Side-chain swaps in a nanobody directed at a DUF5655 domain-containing protein

The target was a DUF5655 domain-containing protein from Eubacteriales.

Target sequence: MDQEKLDLFFAKKPQLKSLFLTLDGMLRQRYGSLFFKVQKSQISFCDPRPFCWVWLPIRDGIKGRPEEYLVVSFGLDHEIRHSRLIEAVEPYPGRWTHHTIVSKETELDEELMGWILEAHEWMVNK

Starting nanobody, numbered sequentially along the chain: QVQLQESGGGTVQPGGSLKLSCSAAPEDADYIALMGWFRQAPGQEREFVAGILLSIDITYYADSVKGRFTISRDNAMNAVYLQMNSVKAEDTAVYYCAARLSLLNNPNAGRDLYWGQGTQVTVSS

Backbone model:
């Protein structure tokens, strides 16, 4: 994994890197073959196909949002309606991409992990 | 209100290639979550062809076009392209660009799709 790419990805918001690495550690504890790819606009968690994405918001200063946060995205074959899920998009029938935000380590909780684990199971079985 | 500009339609021989493009105004580009292509042949309902989830660059394809068509984006030009290869007679249709706004980047947005005016693709020998 290219540490330089990870530093560049978080260059404008370096404190979010530690939050990302906490998420990585939690997922890696569960999935021994897990890896992530750093791309221009997102990081994808893979085992071996992508099932969870991390990216930074393209707009700052949206009312009601934390000053700094990660966007965490995952796909399921159905829509979950929950207050933590800011957006759910169905780009193809039966494929729902969900977005949530994470601004602190306490938000990397069992609820979020449960959704990501469900997304991993869907990725494996499809 | 999002305005979409389509181009690239025309006549192509079976087995040939054609590239469609769709652009959004720069002021709208940051608010779009999903862009894609639908098509409608005479006497048929509009059907999904391909889409791209712009936030994380995930692409989706209808089974009928997988392996033949490729959707892509150009961040600098705020444009989405549909590369159509190995075209068949059944690909003849009006192709429509569609977009949906992001609630993440625009909390007041609705979930409605915005449509281009369409561009004709005709596959004939």
């Amino acid at each position: 994994m290219d540490q330089e790419k990870l530093d560049l990805f978080f260059a404008k918001k370096p404190q979010l890197k530690s939050l990302f690495l906490t998420l990585d550690g939690m997922l890696r504890q569960r999935y021994g073959s897990l890896f992530f790819k750093v791309q221009k606009s997102q990081i994808s968690f893979c085992d071996p196909r992508p099932f969870c994405w991390v990216w930074l918001p393209i707009r700052d200063g949206i009312k009601g949002r934390p000053e700094e946060y990660l966007v965490v995205s995952f796909g399921l074959d159905h829509e979950i309606r929950h207050s933590r899920l800011i957006e759910a998009v169905e780009p193809y029938p039966g494929r729902w991409t969900h977005h949530t935000i994470v601004s602190k380590e306490t938000e990397l909780d069992e609820e979020l992990m449960g959704w990501i684990l469900e997304a991993h199971e869907w990725m494996v079985n499809k | 209100q999002v305005q979409l500009q389509e181009s690239g339609g025309g006549t192509v021989q079976p087995g040939g290639s054609l590239k469609l493009s769709c652009s959004a105004a720069p002021e709208d580009a940051d608010y779009i979550a999903l862009m894609g292509w639908f098509r409608q042949a005479p006497g048929q309902e509009r059907e999904f062809v391909a889409g791209i989830l712009l936030s994380i660059d995930i692409t989706y394809y209808a089974d009928s076009v997988k392996g033949r068509f490729t959707i892509s984006r150009d961040n600098a030009m705020n444009a989405v392209y549909l590369q159509m290869n190995s075209v068949k007679a059944e690909d003849t249709a009006v192709y429509y660009c569609a977009a949906r706004l992001s609630l993440l980047n625009n909390p007041n947005a609705g979930r409605d799709l915005y449509w281009g005016q369409g561009t004709q693709v005709t596959v004939s020998s």

All structures and effects on binding described here were computed, and none was measured in a laboratory.

In the first candidate, L53Y in CDR2 and L103M in CDR3 decreased the predicted affinity relative to the starting design, which served as the template. Binder L53 had rested against target V89 and T97, while L103 lay against target E87 and hydrogen-bonded to it through the backbone. The variant could not be placed reliably on the target. An aromatic ring may have been too bulky at position 53, although the methionine could also have contributed.

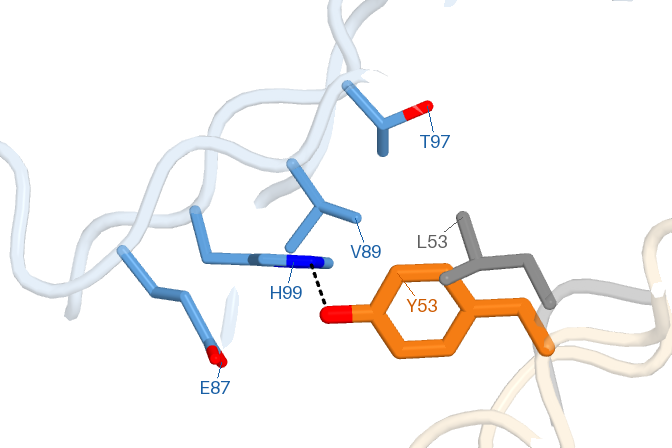
L53Y is shown near target E87, V89, T97 and H99, with the old side chain gray, the new one orange and target residues blue. Here and below, any dashes link polar atoms that lie close in one sampled model; the text goes by what most predictions agree on, which may be fewer bonds.

The candidate carrying D30Q and Y60M was predicted to lose affinity. In CDR1, D30 had touched target I58, and in CDR2, Y60 had lain against target P91, Y92 and R95. No dependable binding mode emerged, possibly because a flexible methionine could not replace the broad face of the tyrosine.

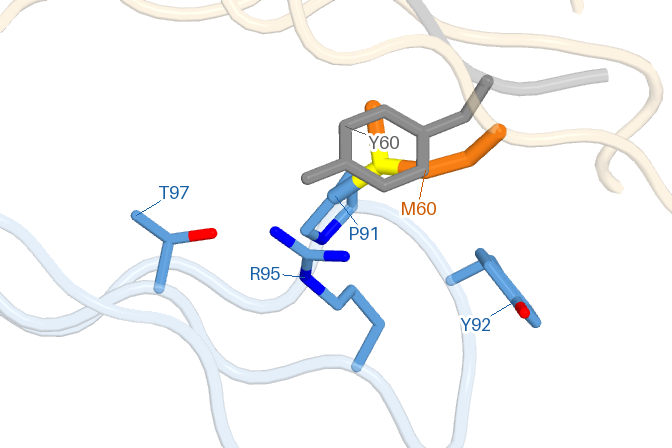
Y60M is shown with target P91, Y92, R95 and T97.

Under A33H and L104R, the modelled affinity moved downward. Binder A33 had only grazed target E87, but L104 had nestled among target W55, V71 and I86, with backbone hydrogen bonds to R65 and E87. The variant's position was uncertain. A charged arginine probably suited this hydrophobic patch poorly, especially beside target R65.

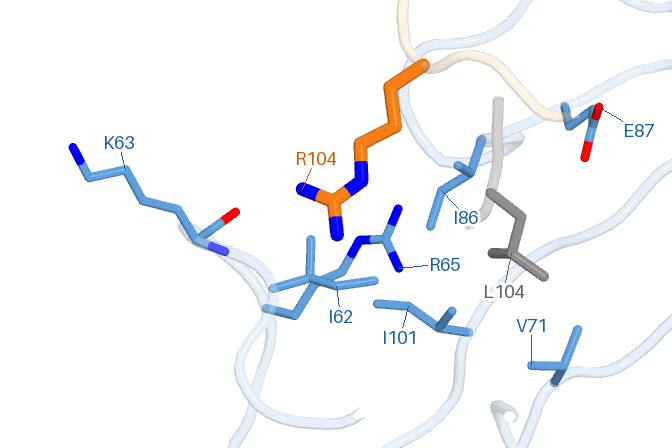
L104R, laid onto the earlier design's pose, is shown with target I62, K63, R65, V71, I86, E87 and I101.

For L34E with S55F, the computed effect was unfavorable for binding. Binder L34 had covered target V89 and P91, and binder S55 had sat against target W55. No reliable complex was obtained. A carboxylate on a nonpolar surface, or a large ring in the space of a serine, could each have been responsible.

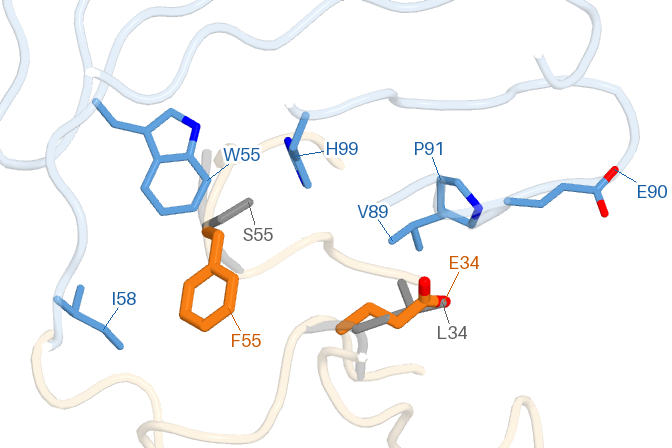
S55F and L34E, laid onto the earlier design's pose, are shown with target W55, I58, V89, E90, P91 and H99.

Within CDR3, S102M and L104I decreased the predicted affinity. The variant's placement was again doubtful. Methionine lacked the hydroxyl with which S102 could hydrogen-bond to target E87. Isoleucine branches nearer the backbone than leucine, so the patch around target W55 may have required a particular shape as well as hydrophobicity.

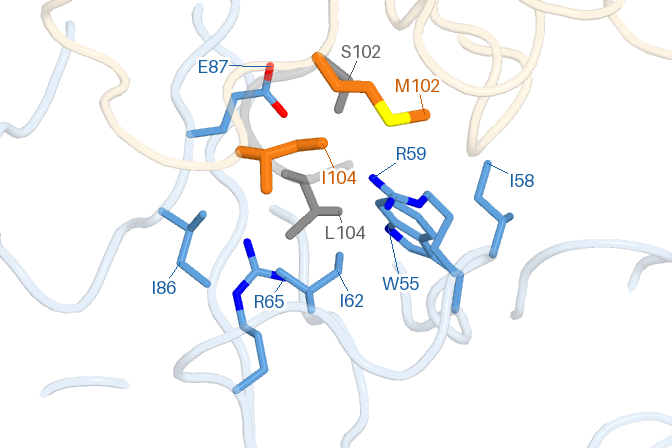
L104I and S102M, laid onto the earlier design's pose, are shown with target W55, I58, R59, I62, R65, I86 and E87.

The Y31D and I58E candidate was expected to gain affinity. Binder Y31 had leaned on target R59, and D31 now formed a salt bridge with it. Binder E58 kept the isoleucine's contact with target W53 and added a salt bridge to R95. These charge pairs apparently outweighed the loss of binder I56's contacts with target Q42 and W55. This candidate became the template.

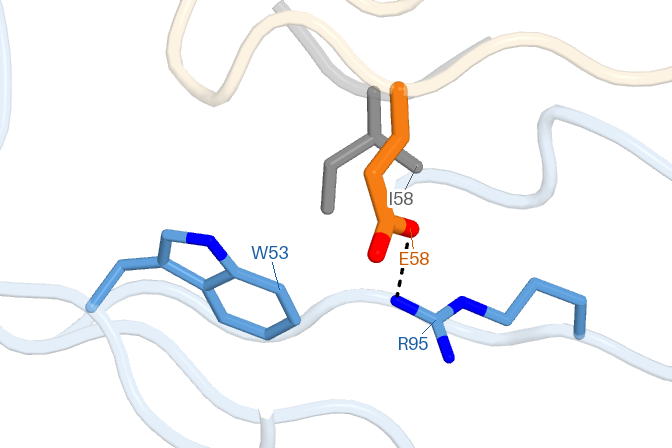
I58E is shown with target W53 and R95.

With L53W and L101G, the modelled affinity moved sharply downward. Binder L101 had only brushed target E87, whereas L53 had met V89 and T97. The complex could not be modelled convincingly. Tryptophan may have crowded the site, as suspected for tyrosine, and glycine may have loosened CDR3.

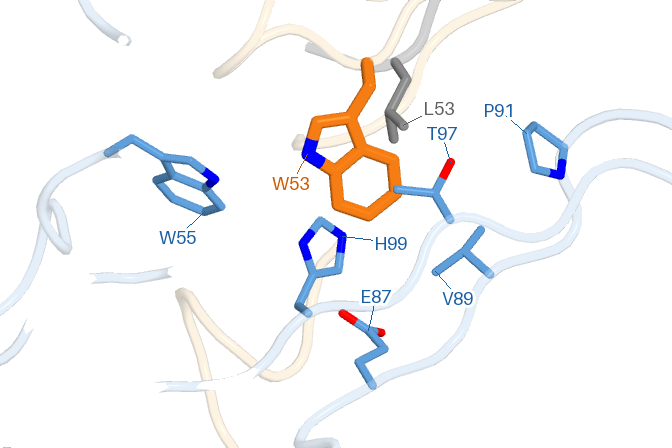
L53W is shown with target W55, E87, V89, P91, T97 and H99.

The computed effect of S55N with L103V was favorable for binding. Binder N55 lay against target W55, as the serine had. V103 gave up the leucine's packing against target E87 but kept the backbone hydrogen bond, and binder L34 picked up contact with target V89. These small shifts did not clearly explain the gain. Both swaps entered the template.

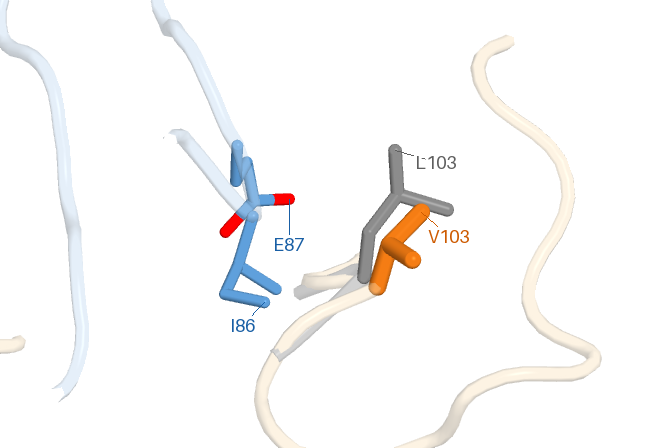
L103V is shown with target I86 and E87.

Together, E58M and V103L decreased the predicted affinity. Binder E58, whose salt bridge to target R95 was no longer seen in the template, touched target W53, and methionine did likewise. L103 restored the packing against target E87. The contacts offered no reason for the decline, but showed that additional contact did not guarantee a better prediction.

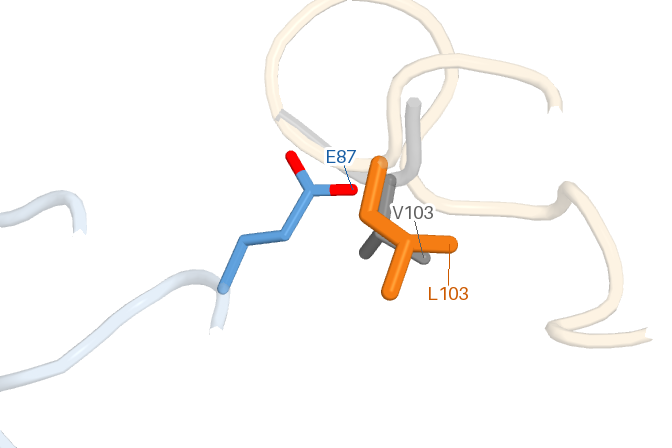
V103L is shown with target E87.

The S102E and V103I candidate was predicted to lose much affinity. Both original residues had hydrogen-bonded to target E87, V103 through its backbone, and the variant found no trustworthy placement. Glutamate may have been repelled by E87, although the failure with methionine suggested that any long side chain lacking serine's hydroxyl might fit poorly at position 102.

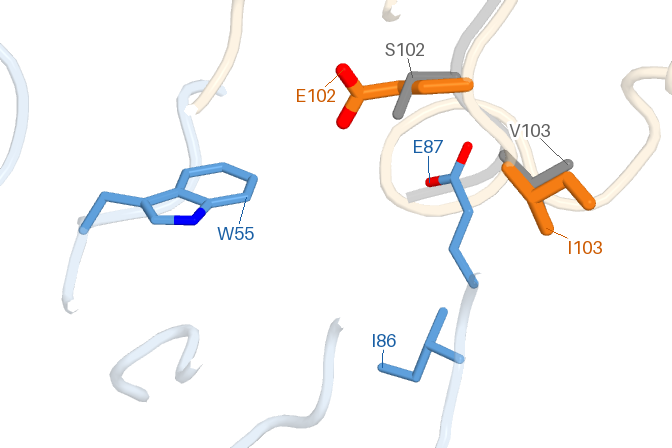
V103I and S102E are shown with target W55, I86 and E87.

Under I56H and R100Q, the modelled affinity fell steeply. Binder I56 had touched target W53, and histidine extended this to W55 and Q42, hydrogen-bonding to the latter. Binder F48 also reached target P93, and E58 hydrogen-bonded to target W53. In CDR3, R100 had skimmed target A88, V89 and E90, and glutamine lost the slight contact with E90. Removing a positive charge near that glutamate may have mattered, but the richer contacts left so large a fall unexplained.

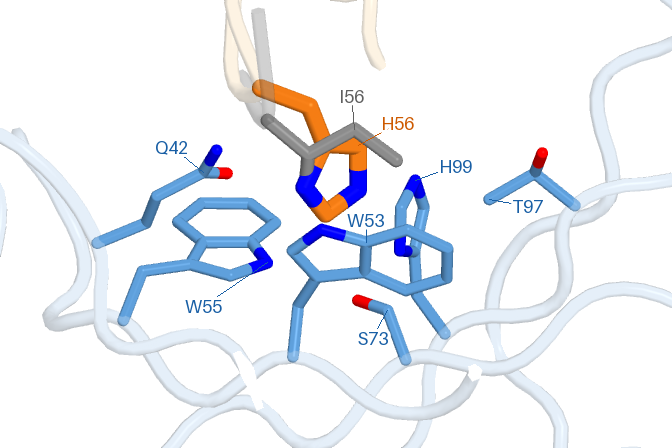
I56H is shown with target Q42, W53, W55, S73, T97 and H99.

For D30G with Y60L, the computed effect was unfavorable. Glycine scarcely reached target I58, against which D30 had rested. Leucine still met target P91 and Y92 but lost the tyrosine's packing and hydrogen bond with R95. Elsewhere, the hydrogen bond from binder S102 to target E87 disappeared, while one from the L104 backbone appeared. As with methionine, the result suggested that position 60 benefited from tyrosine's ring and reach.

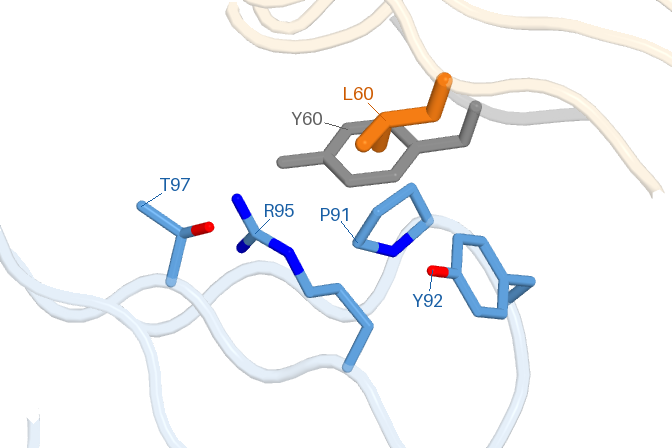
Y60L is shown with target P91, Y92, R95 and T97.

Within CDR2, I56A and E58D greatly decreased the predicted affinity. Both original side chains had lain against target W53, and the variant could not be positioned with confidence. Shortening them together probably left that tryptophan poorly covered.

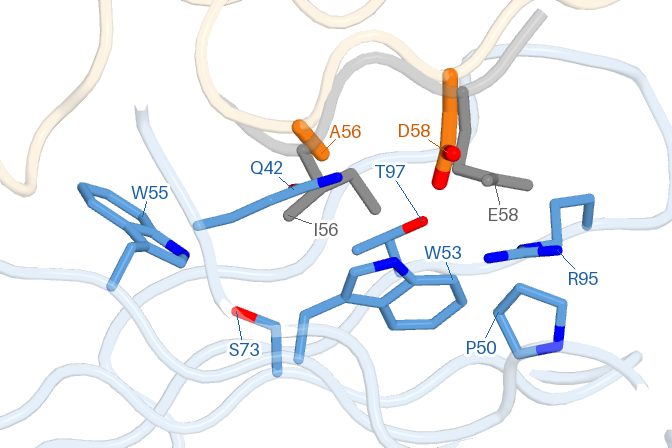
I56A and E58D are shown with target Q42, P50, W53, W55, S73, R95 and T97.

The L34M and L53F candidate was expected to lose much affinity. Both leucines had rested on target V89 and P91, with L53 also reaching T97, and no credible complex remained. Every aromatic tried at binder position 53 had now fared badly, which pointed to limited room, although each had been accompanied by another swap.

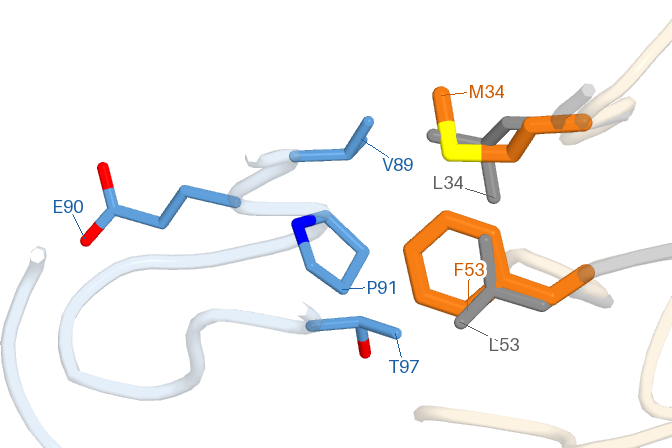
L53F and L34M are shown with target V89, E90, P91 and T97.

Under D31Y and E58I, the modelled affinity moved upward. Binder Y31 packed against target R59 in place of the salt bridge, and binder I58 offered target W53 a wholly nonpolar neighbor. Binder F48 gained contact with target P93 and I56 with Q42, while D30 left target I58, and L34 and L53 left V89. These swaps reversed an earlier improvement, so the value of the acidic pair seemed to depend on the rest of the binder, which now carried N55 and V103. The candidate became the template.

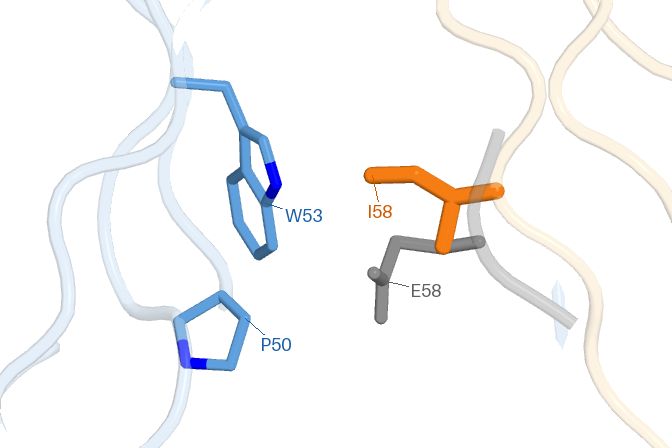
E58I is shown with target P50 and W53.

This last template was the best design overall. It differed from the start only by S55N and L103V, whose separate contributions were never isolated. It was predicted to bind far better than the starting nanobody, with moderate confidence in the modelled interface.

Final sequence: QVQLQESGGGTVQPGGSLKLSCSAAPEDADYIALMGWFRQAPGQEREFVAGILLNIDITYYADSVKGRFTISRDNAMNAVYLQMNSVKAEDTAVYYCAARLSVLNNPNAGRDLYWGQGTQVTVSS

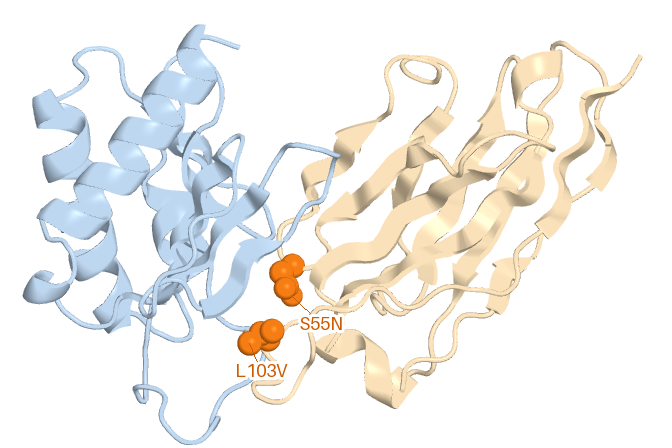
The final complex is shown with the target pale blue, the binder pale orange and side chains that differ from the start as orange spheres.

For this target, the predictions favored a closely fitted, largely nonpolar surface with polar contacts around it. In CDR3, they favored L104 against target W55, V71 and I86, with compact S102 and V103 hydrogen-bonding to target E87. The N105 backbone bonded to target R59, R100 lay against V89, and R111 paired with E79, although close to the like charge of R81. In CDR2, the preference was for a modest polar residue, N55, beside target W55, and for isoleucines at 56 and 58 over the target's two tryptophans. Binder L34, F48, L53 and Y60 covered the region around target P91, and Y31 met R59.

Since swaps always came in pairs, the cautions remained inferences. The predictions argued against aromatic bulk at binder positions 53 and 55, long side chains at 102, shortening both 56 and 58, and replacing L34, Y60 or L104. Additional salt bridges and hydrogen bonds were no dependable guide to better predicted binding.